Biochemist: This site on a putative bacterial DNA-binding helix-turn-helix protein mixes greasy helical surfaces, a short loop and charges of both signs. How does an antibody Fv cover the hydrocarbon while satisfying the polar groups?

The target sequence: MTRDRTPDNLKAVGARLRAARLALGLSQKDLYEPLDVKAATWNHWESGKRLPDPMVMARLKELHGITTDWIYAGDASALPFALARTLMKAAS

The starting Fv: VH: QVQLQESGPGLVKPSETLSLTCTVSGGSMKGYRWSWVRQPPGKGLEWIGYIYYSGSTNYNPSLKSRLTISVDMSKSQFSLTLSSATAADTAVYYCARPLNIYLQIVLGYWGQGTLVTVSS VL: DIVMTQSPLSLPVTPGEPASISCRSSQSLVNELGLNLLAWYLQKPGQSPQLLIYLADDRASGVPDRFSGSGSGTDFTLKISRVEAEDVGVYYCMQGVQTPYTFGQGTRLEIK

Predicted starting complex, target first:
């Protein structure tokens, strides 16, 4: 049973994408341009209006180590340590 | 250990194009923002802009109309051109890389700098 | 543009004594995650800038623990608990919250 596209799940996924980008210190443009994603589409992903495309998120993982477990499930256990540390500093 | 080295002509005539190259060794360019910063003699630091390794750029608005930053991944280089040079462009130019791939806004590695003088 | 204002601009210090440098920004340096995007650099005579502190209070690798950063929002401080001769140079703060990224005007630390 999947609930991947409920409003609350989409907001949580978008918030985690945004948090990872901000922790890296990158702009939306830094990410959406090399990934061939339109600015409006990326903004819809971060705001939780649409589910991020899994193939694009796989490329993001390859490029910056942002794991799909983090994006889609909120599991930080496999994030690179430096990224996880910045996210923890932000939460405190 | 990553190292950055600026190169290019030290003397540029007014109205001509200032051109510099940063050569990166000891590490990959992939995944990083590559930055230029300048310092007029005896003065403070001014951020010029960066290029993300994939080609996306961000320029200081004060220089944007004259500025081009480019990257050549095959040569491990990124470059700066500043057209219509004036005496105000006389400065030591530094290239810089982020501290690590997970914190791109912090300039952790700097080249030694190269002085460019704009004079007749 | 975010204006970064440092004080003092000139800081003569007796060796072994503490030093403190202030950096104030015209806008908050807190990003949407709550991180303070403020870094401190030292430029020793004849050298390139080197990173000392990032995210307001994190020391870069190899930086002695006599250097510490503090502050949040618009007011930040760099402290040196006991100044040594090798600490001479110009200290710059830099904001990374929005482009154009901007530096303070610099604080020249000298041994008196």
């Amino acid at each position: 049973m999947t609930r991947d596209r409920t409003p609350d799940n989409l907001k949580a996924v978008g918030a985690r994408l945004r948090a990872a980008r901000l922790a890296l210190g990158l702009s939306q443009k830094d990410l959406y341009e090399p990934l061939d994603v339109k600015a409006a589409t990326w903004n819809h992903w971060e705001s939780g209006k649409r589910l991020p495309d899994p193939m694009v998120m796989a490329r993001l993982k390859e490029l910056h180590g942002i794991t799909t477990d983090w994006i889609y499930a909120g599991d930080a256990s496999a994030l690179p340590f430096a990224l996880a540390r910045t996210l923890m500093k932000a939460a405190s | 250990q990553v190292q950055l080295q600026e190169s290019g002509p030290g003397l540029v005539k007014p109205s001509e194009t200032l051109s510099l190259t940063c050569t990166v060794s000891g590490g990959s360019m992939k995944g990083y923002r590559w930055s230029w910063v300048r310092q007029p003699p005896g003065k403070g630091l001014e951020w010029i802009g960066y290029i993300y390794y994939s080609g996306s750029t961000n320029y200081n608005p004060s220089l944007k109309s004259r500025l081009t930053i480019s990257v050549d991944m095959s040569k491990s280089q990124f470059s700066l051109t500043l057209s219509s040079a004036t005496a105000a462009d006389t400065a030591v130019y530094y290239c810089a890389r982020p501290l690590n791939i997970y914190l791109q806004i912090v300039l952790g590695y700097w080249g030694q700098g190269t002085l460019v003088t704009v004079s007749s | 543009d975010i204006v970064m204002t440092q004080s003092p601009l000139s800081l003569p210090v007796t060796p072994g004594e503490p030093a403190s440098i202030s950096c104030r920004s015209s806008q908050s340096l807190v990003n949407e995650l709550g991180l303070n995007l403020l870094a401190w650099y030292l430029q020793k005579p004849g050298q390139s800038p080197q990173l000392l502190i990032y995210l307001a209070d994190d020391r870069a690798s190899g930086v002695p623990d006599r250097f510490s950063g503090s502050g949040s929002g618009t007011d930040f401080t760099l402290k040196i608990s006991r100044v040594e001769a090798e600490d001479v140079g110009v200290y710059y703060c830099m904001q990374g919250v929005q482009t154009p990224y901007t530096f303070g005007q610099g604080t020249r630390l000298e041994i008196k």

Structural biologist: Every structure and binding outcome here is predicted rather than measured. Numbering is sequential along each chain; HC and LC mark the antibody's heavy and light chains, and unmarked residues are the target's.

Biochemist: HC Gly31, in CDR-H1, only grazes His64. Briefly, HC Gly31→Leu and binding?

Structural biologist: It greatly improves predicted binding, and this mutant becomes the current lead. The leucine rests against Leu63, and that hydrophobic contact probably outweighs HC Tyr52 losing its hold on Pro34 and His64.

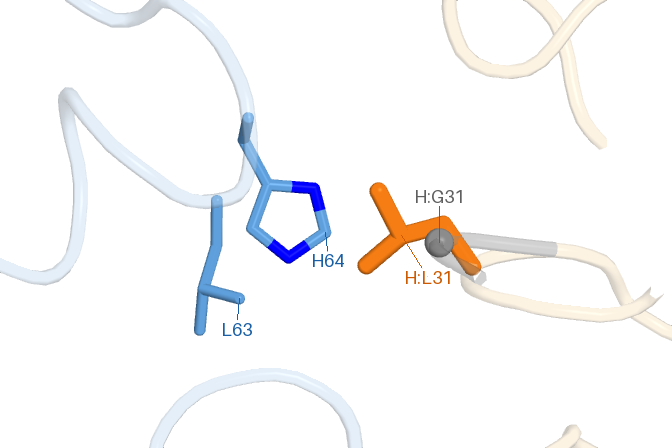
HC Gly31→Leu near Leu63 and His64, with the old side chain gray, the new one orange and target residues blue. Here and below, any dashes link polar atoms that lie close in one sampled model; some don't hold up in repeat predictions, and the text doesn't count them.

Biochemist: Explain what HC Leu31→Asn does, given that contact with Leu63.

Structural biologist: It impairs predicted binding, so leucine stays. Asparagine hydrogen-bonds to the Leu63 backbone and contacts His64, but apparently that cannot replace the nonpolar packing.

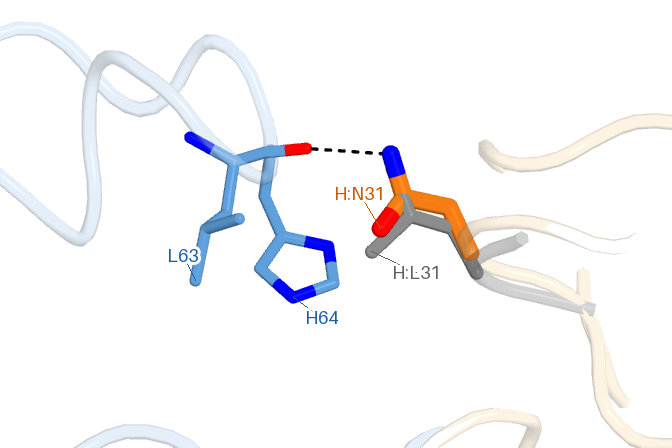
HC Leu31→Asn beside Leu63 and His64.

Biochemist: In CDR-H3, HC Asn100 brushes Ala82 and HC Ile105 lies against Gly25. How does HC Asn100→Ser/HC Ile105→Asn look?

Structural biologist: Promising: predicted binding improves, and both replacements carry forward. The serine has no lasting target contact, the asparagine only skims Gly25, and LC Leu35 gains Thr86. These contacts don't readily explain the gain, and neither replacement can be credited alone.

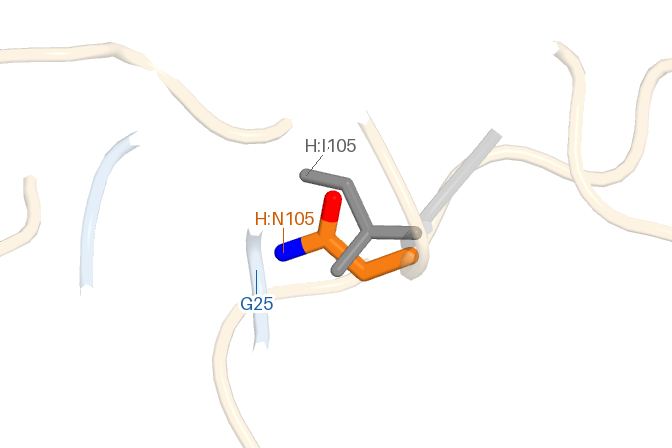
HC Ile105→Asn next to Gly25.

Biochemist: HC Gln104 contacts Leu24 and Leu26, with a backbone-to-backbone hydrogen bond to Leu24. Which way does HC Gln104→Asn move binding?

Structural biologist: Neither way appreciably, in the prediction, so glutamine stays. Asparagine gives up packing against Leu24 but keeps Leu26 and the hydrogen bond, which needs no particular side chain.

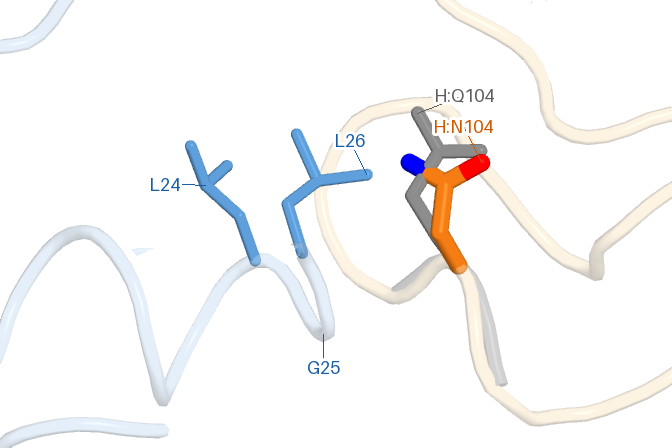
HC Gln104→Asn with Leu24, Gly25 and Leu26.

Biochemist: LC Leu33, in CDR-L1, nestles among Ala19, Leu22, Ala23 and Ala90. What about LC Leu33→Asn?

Structural biologist: It weakens predicted binding and is dropped. Asparagine keeps Ala19 and Leu22 and hydrogen-bonds to the Ala19 backbone, but loses Ala23 and Ala90, while LC Leu35 leaves Thr86. An amide likely suits this nonpolar patch poorly.

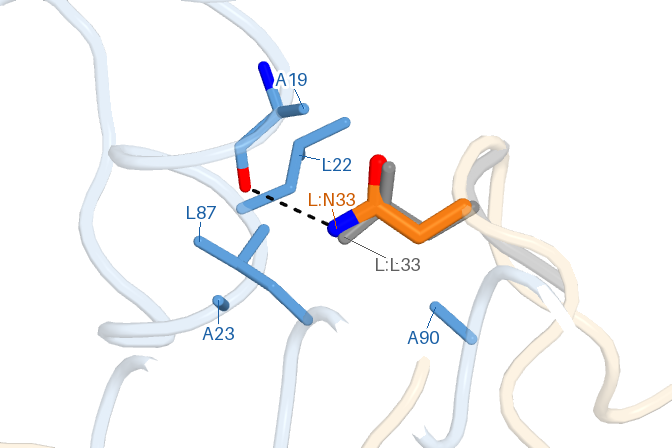
LC Leu33→Asn among Ala19, Leu22, Ala23, Leu87 and Ala90.

Biochemist: HC Ser54, in CDR-H2, just reaches Pro34 in the current lead, and LC Leu29 has no regular target contact. What does HC Ser54→Thr/LC Leu29→Val do?

Structural biologist: It enhances predicted binding, giving a new current lead. Threonine settles against Pro34, while valine stays off the target. An extra methyl against the proline ring is a plausible reason, though the pairing leaves that unproven.

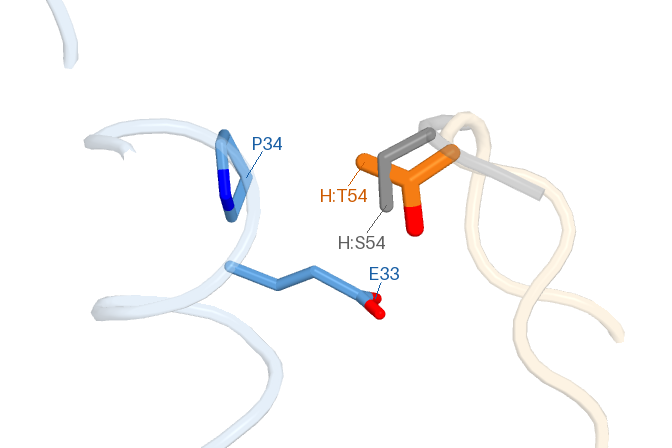
HC Ser54→Thr near Glu33 and Pro34.

Biochemist: HC Arg33 hydrogen-bonds to the Gly25 backbone, leans on Leu26 and forms a salt bridge with Asp30. HC Tyr52 covers Leu26 and Asp30. How does HC Arg33→His/HC Tyr52→Lys look?

Structural biologist: Very poor; predicted binding deteriorates sharply, and the current lead stands. Lysine takes over the salt bridge, but histidine hardly reaches Gly25 or Leu26, and HC Gln104 loses Leu24 and Leu26. Although HC Tyr53 picks up Leu26 and His64, the grip around the loop seems undone.

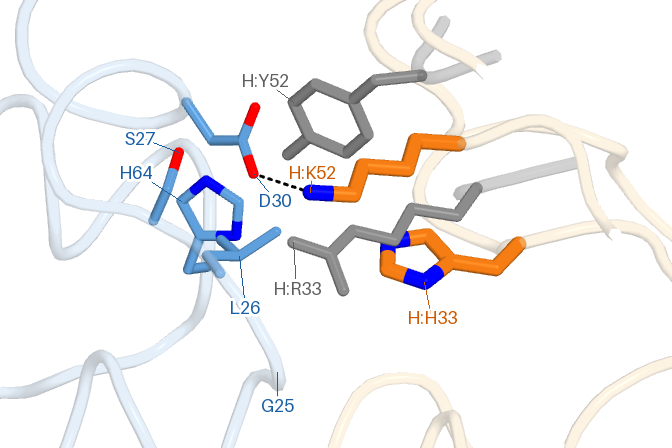
HC Arg33→His/HC Tyr52→Lys with Gly25, Leu26, Ser27, Asp30 and His64.

Biochemist: Beside HC Tyr52, HC Tyr53 lightly brushes Pro34 and Leu63. Which direction for HC Tyr52→Phe/HC Tyr53→His?

Structural biologist: Downward: predicted binding falls, so both tyrosines stay. Phenylalanine preserves the Leu26 and Asp30 contacts, while histidine makes none that persist. The missing hydroxyl or the smaller neighboring ring could be responsible.

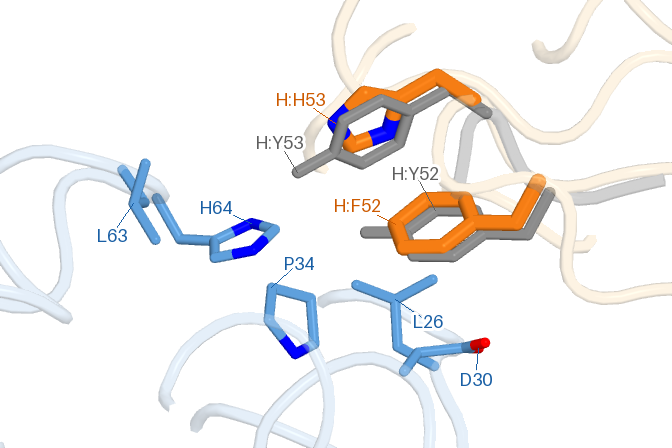
HC Tyr52→Phe/HC Tyr53→His with Leu26, Asp30, Pro34, Leu63 and His64.

Biochemist: LC Asp58, in CDR-L2, forms salt bridges with Arg85 and Lys89, while HC Tyr52 sits over Leu26 and Asp30. Briefly, HC Tyr52→Lys/LC Asp58→Lys?

Structural biologist: It severely impairs predicted binding and is discarded. The complex cannot be placed reliably, so there are no contacts to read. Lysine facing two positive residues could be repelled, and the lost aromatic ring may also count.

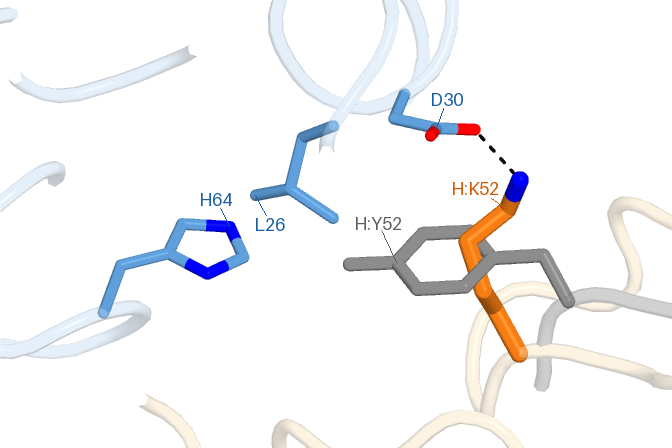
HC Tyr52→Lys with Leu26, Asp30 and His64.

Biochemist: Neither HC Val106 nor LC Asn36 consistently meets the target. Explain what HC Val106→Ile/LC Asn36→Leu does.

Structural biologist: It leaves predicted binding about the same and is not kept. Both new side chains remain off the target. HC Tyr102 gains Leu83 and LC Leu35 loses Lys89, perhaps an even trade.

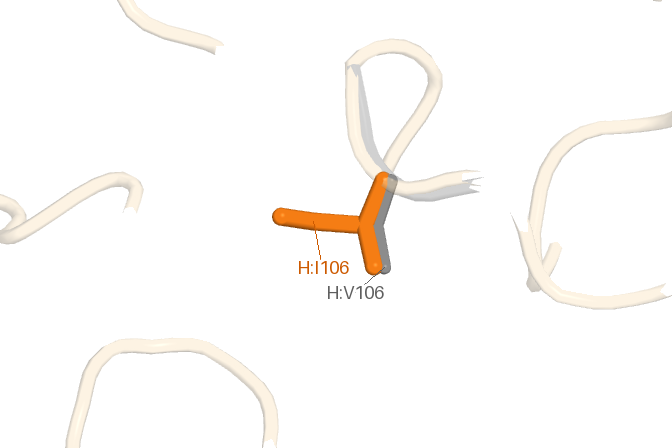
HC Val106→Ile, with no target residue close enough to draw.

Biochemist: HC Ser56 sits at the fringe of Lys29 and Glu33. How does changing it along with the tyrosine over Leu26 and Asp30 look, in HC Tyr52→Leu/HC Ser56→Arg?

Structural biologist: Poor; predicted binding declines, and neither is adopted. Arginine hydrogen-bonds to Ser27, contacts Lys29 and pairs with Asp30. But leucine keeps only Asp30, and HC Gln104 loses packing against Leu24. The new polar contacts may not repay the lost cover on the target's leucines.

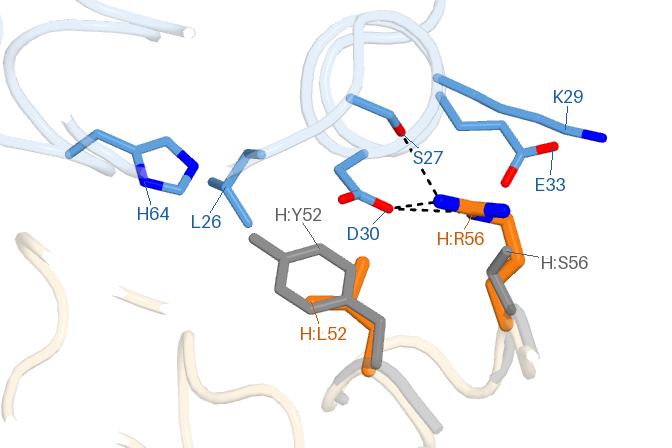
HC Tyr52→Leu/HC Ser56→Arg with Leu26, Ser27, Lys29, Asp30, Glu33 and His64.

Biochemist: HC Ile101 grazes Leu24, and HC Arg33 holds Gly25, Leu26 and Asp30. Which direction for HC Arg33→Asn/HC Ile101→Leu?

Structural biologist: Steeply downward in the prediction, so the current lead remains. Leucine still only grazes Leu24, while asparagine scarcely reaches Gly25 and Leu26. The lost arginine contacts are the likelier cause, despite new hydrogen bonds from HC Tyr50 to Asp30 and HC Tyr52 to His64.

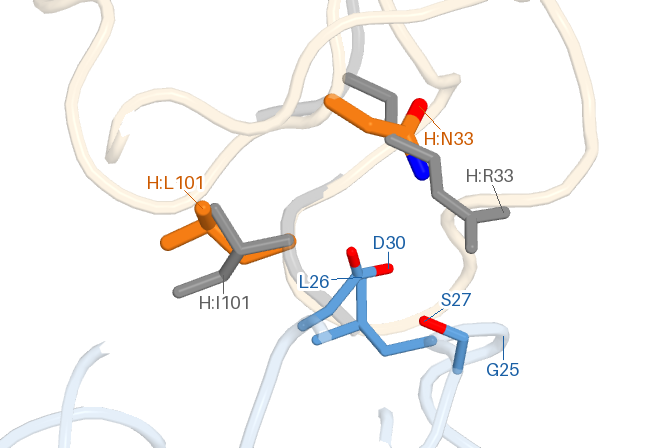
HC Arg33→Asn/HC Ile101→Leu with Gly25, Leu26, Ser27 and Asp30.

Biochemist: HC Lys30 makes glancing contact with Leu63. Changing it and that same arginine, what about HC Lys30→Phe/HC Arg33→Leu?

Structural biologist: It impairs predicted binding and is set aside. Phenylalanine does no more with Leu63. Leucine retains Leu26, which may soften the loss, but supplies neither the Gly25 hydrogen bond nor the salt bridge. New hydrogen bonds elsewhere, to Asp30, Glu33 and His64, seem insufficient.

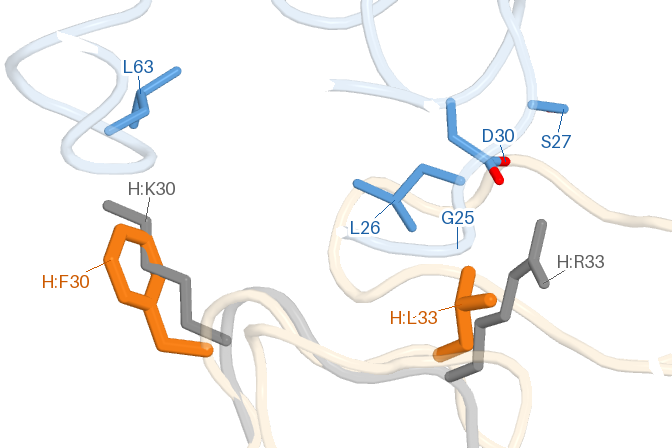
HC Lys30→Phe/HC Arg33→Leu with Gly25, Leu26, Ser27, Asp30 and Leu63.

Biochemist: HC Tyr102 lies against Leu24, Pro80 and Ala82, and HC Gln104 against Leu24 and Leu26. What does HC Tyr102→His/HC Gln104→Leu do?

Structural biologist: It lowers predicted binding, so both originals stay. Histidine trades Ala82 for Leu83 and hydrogen-bonds to the His64 backbone. Leucine keeps the same contacts that asparagine did there without penalty, so suspicion falls tentatively on the more polar histidine in nonpolar surroundings.

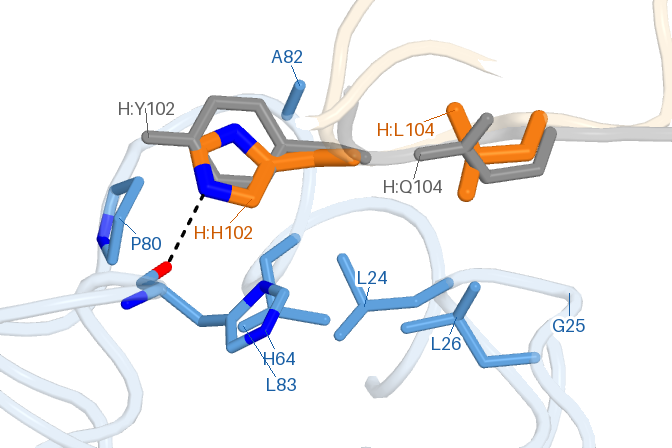
HC Tyr102→His/HC Gln104→Leu with Leu24, Gly25, Leu26, His64, Pro80, Ala82 and Leu83.

Biochemist: LC Leu55, in CDR-L2, rests along Lys89. How does LC Leu55→Glu look?

Structural biologist: Unfavorable; predicted binding deteriorates, and leucine stays. Glutamate gains a salt bridge and a backbone hydrogen bond with Lys89, while LC Leu35 loses Thr86. Lys89 already pairs with LC Asp57 and LC Asp58, so another acid may offer less than leucine does against its hydrocarbon stem.

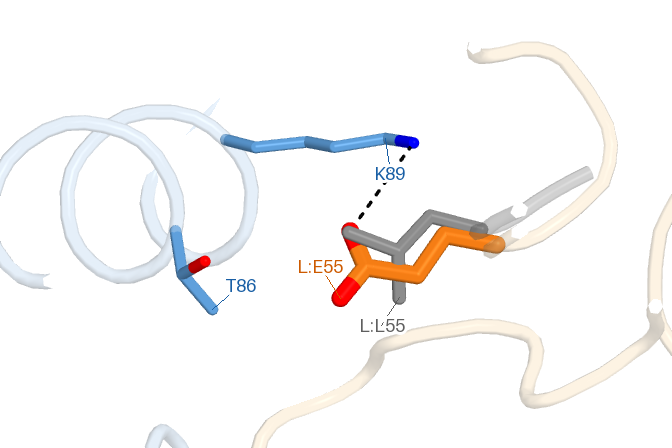
LC Leu55→Glu beside Thr86 and Lys89.

Biochemist: HC Arg33 holds Gly25, and shares Leu26 and Asp30 with HC Tyr52. Which direction for HC Arg33→Lys/HC Tyr52→Thr?

Structural biologist: Downward: predicted binding weakens, and the current lead holds. Lysine reproduces the arginine's contacts, but threonine leaves Leu26 and hardly meets Asp30, and HC Gln104 loses packing against Leu24. HC Tyr50 and HC Ser56 add hydrogen bonds to Asp30 and Glu33. The missing ring is a plausible cause, though lysine is not cleared.

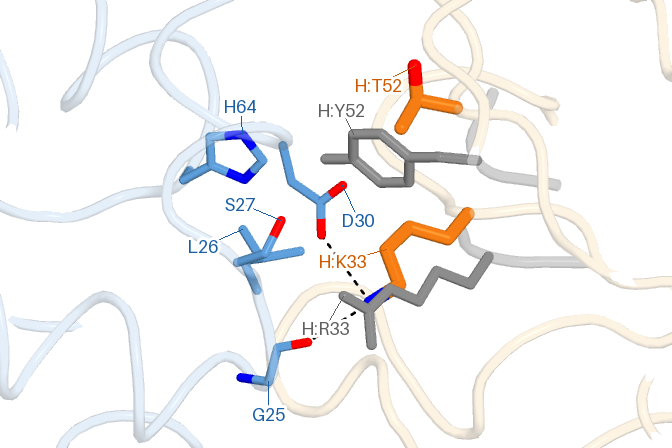
HC Arg33→Lys/HC Tyr52→Thr with Gly25, Leu26, Ser27, Asp30 and His64.

Biochemist: Which design comes out best overall?

Structural biologist: The one carrying HC Gly31→Leu/HC Ser54→Thr/HC Asn100→Ser/HC Ile105→Asn/LC Leu29→Val. Its interface is confidently modelled, and it is predicted to bind far better than the start.

Its sequence: VH: QVQLQESGPGLVKPSETLSLTCTVSGGSMKLYRWSWVRQPPGKGLEWIGYIYYTGSTNYNPSLKSRLTISVDMSKSQFSLTLSSATAADTAVYYCARPLSIYLQNVLGYWGQGTLVTVSS VL: DIVMTQSPLSLPVTPGEPASISCRSSQSVVNELGLNLLAWYLQKPGQSPQLLIYLADDRASGVPDRFSGSGSGTDFTLKISRVEAEDVGVYYCMQGVQTPYTFGQGTRLEIK

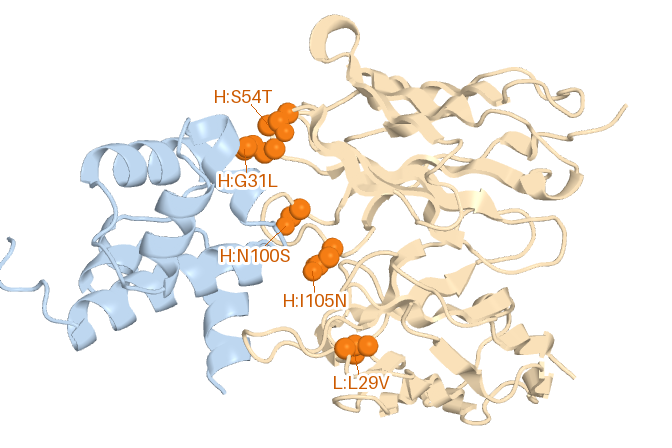
The whole final complex, with the target pale blue, the binder pale orange and side chains that differ from the start as orange spheres.

Biochemist: So what does this target want from a binder?

Structural biologist: The predictions most clearly favor leucines at HC 31 against Leu63, at LC 33 in the Ala19, Leu22, Ala23 and Ala90 patch, and at LC 55 along Lys89. Each polar substitute tried there fares worse, despite new polar bonds.

On evidence from paired replacements, they also favor a long cation, HC Arg33, reaching Gly25 and Asp30, with HC Tyr52 over Leu26, HC Thr54 against Pro34 and HC Tyr102 on Leu24, Pro80 and Ala82. HC 104 supplies a backbone hydrogen bond and tolerates a shorter amide. Acids at LC 32, 57 and 58 meet Arg18, Arg85 and Lys89 in the model, though none is varied alone.

The predictions argue against shortening HC Arg33 to an uncharged residue, removing the HC Tyr52 ring, putting positive charge opposite Arg85 and Lys89, or trading hydrophobic packing for an extra hydrogen bond or salt bridge.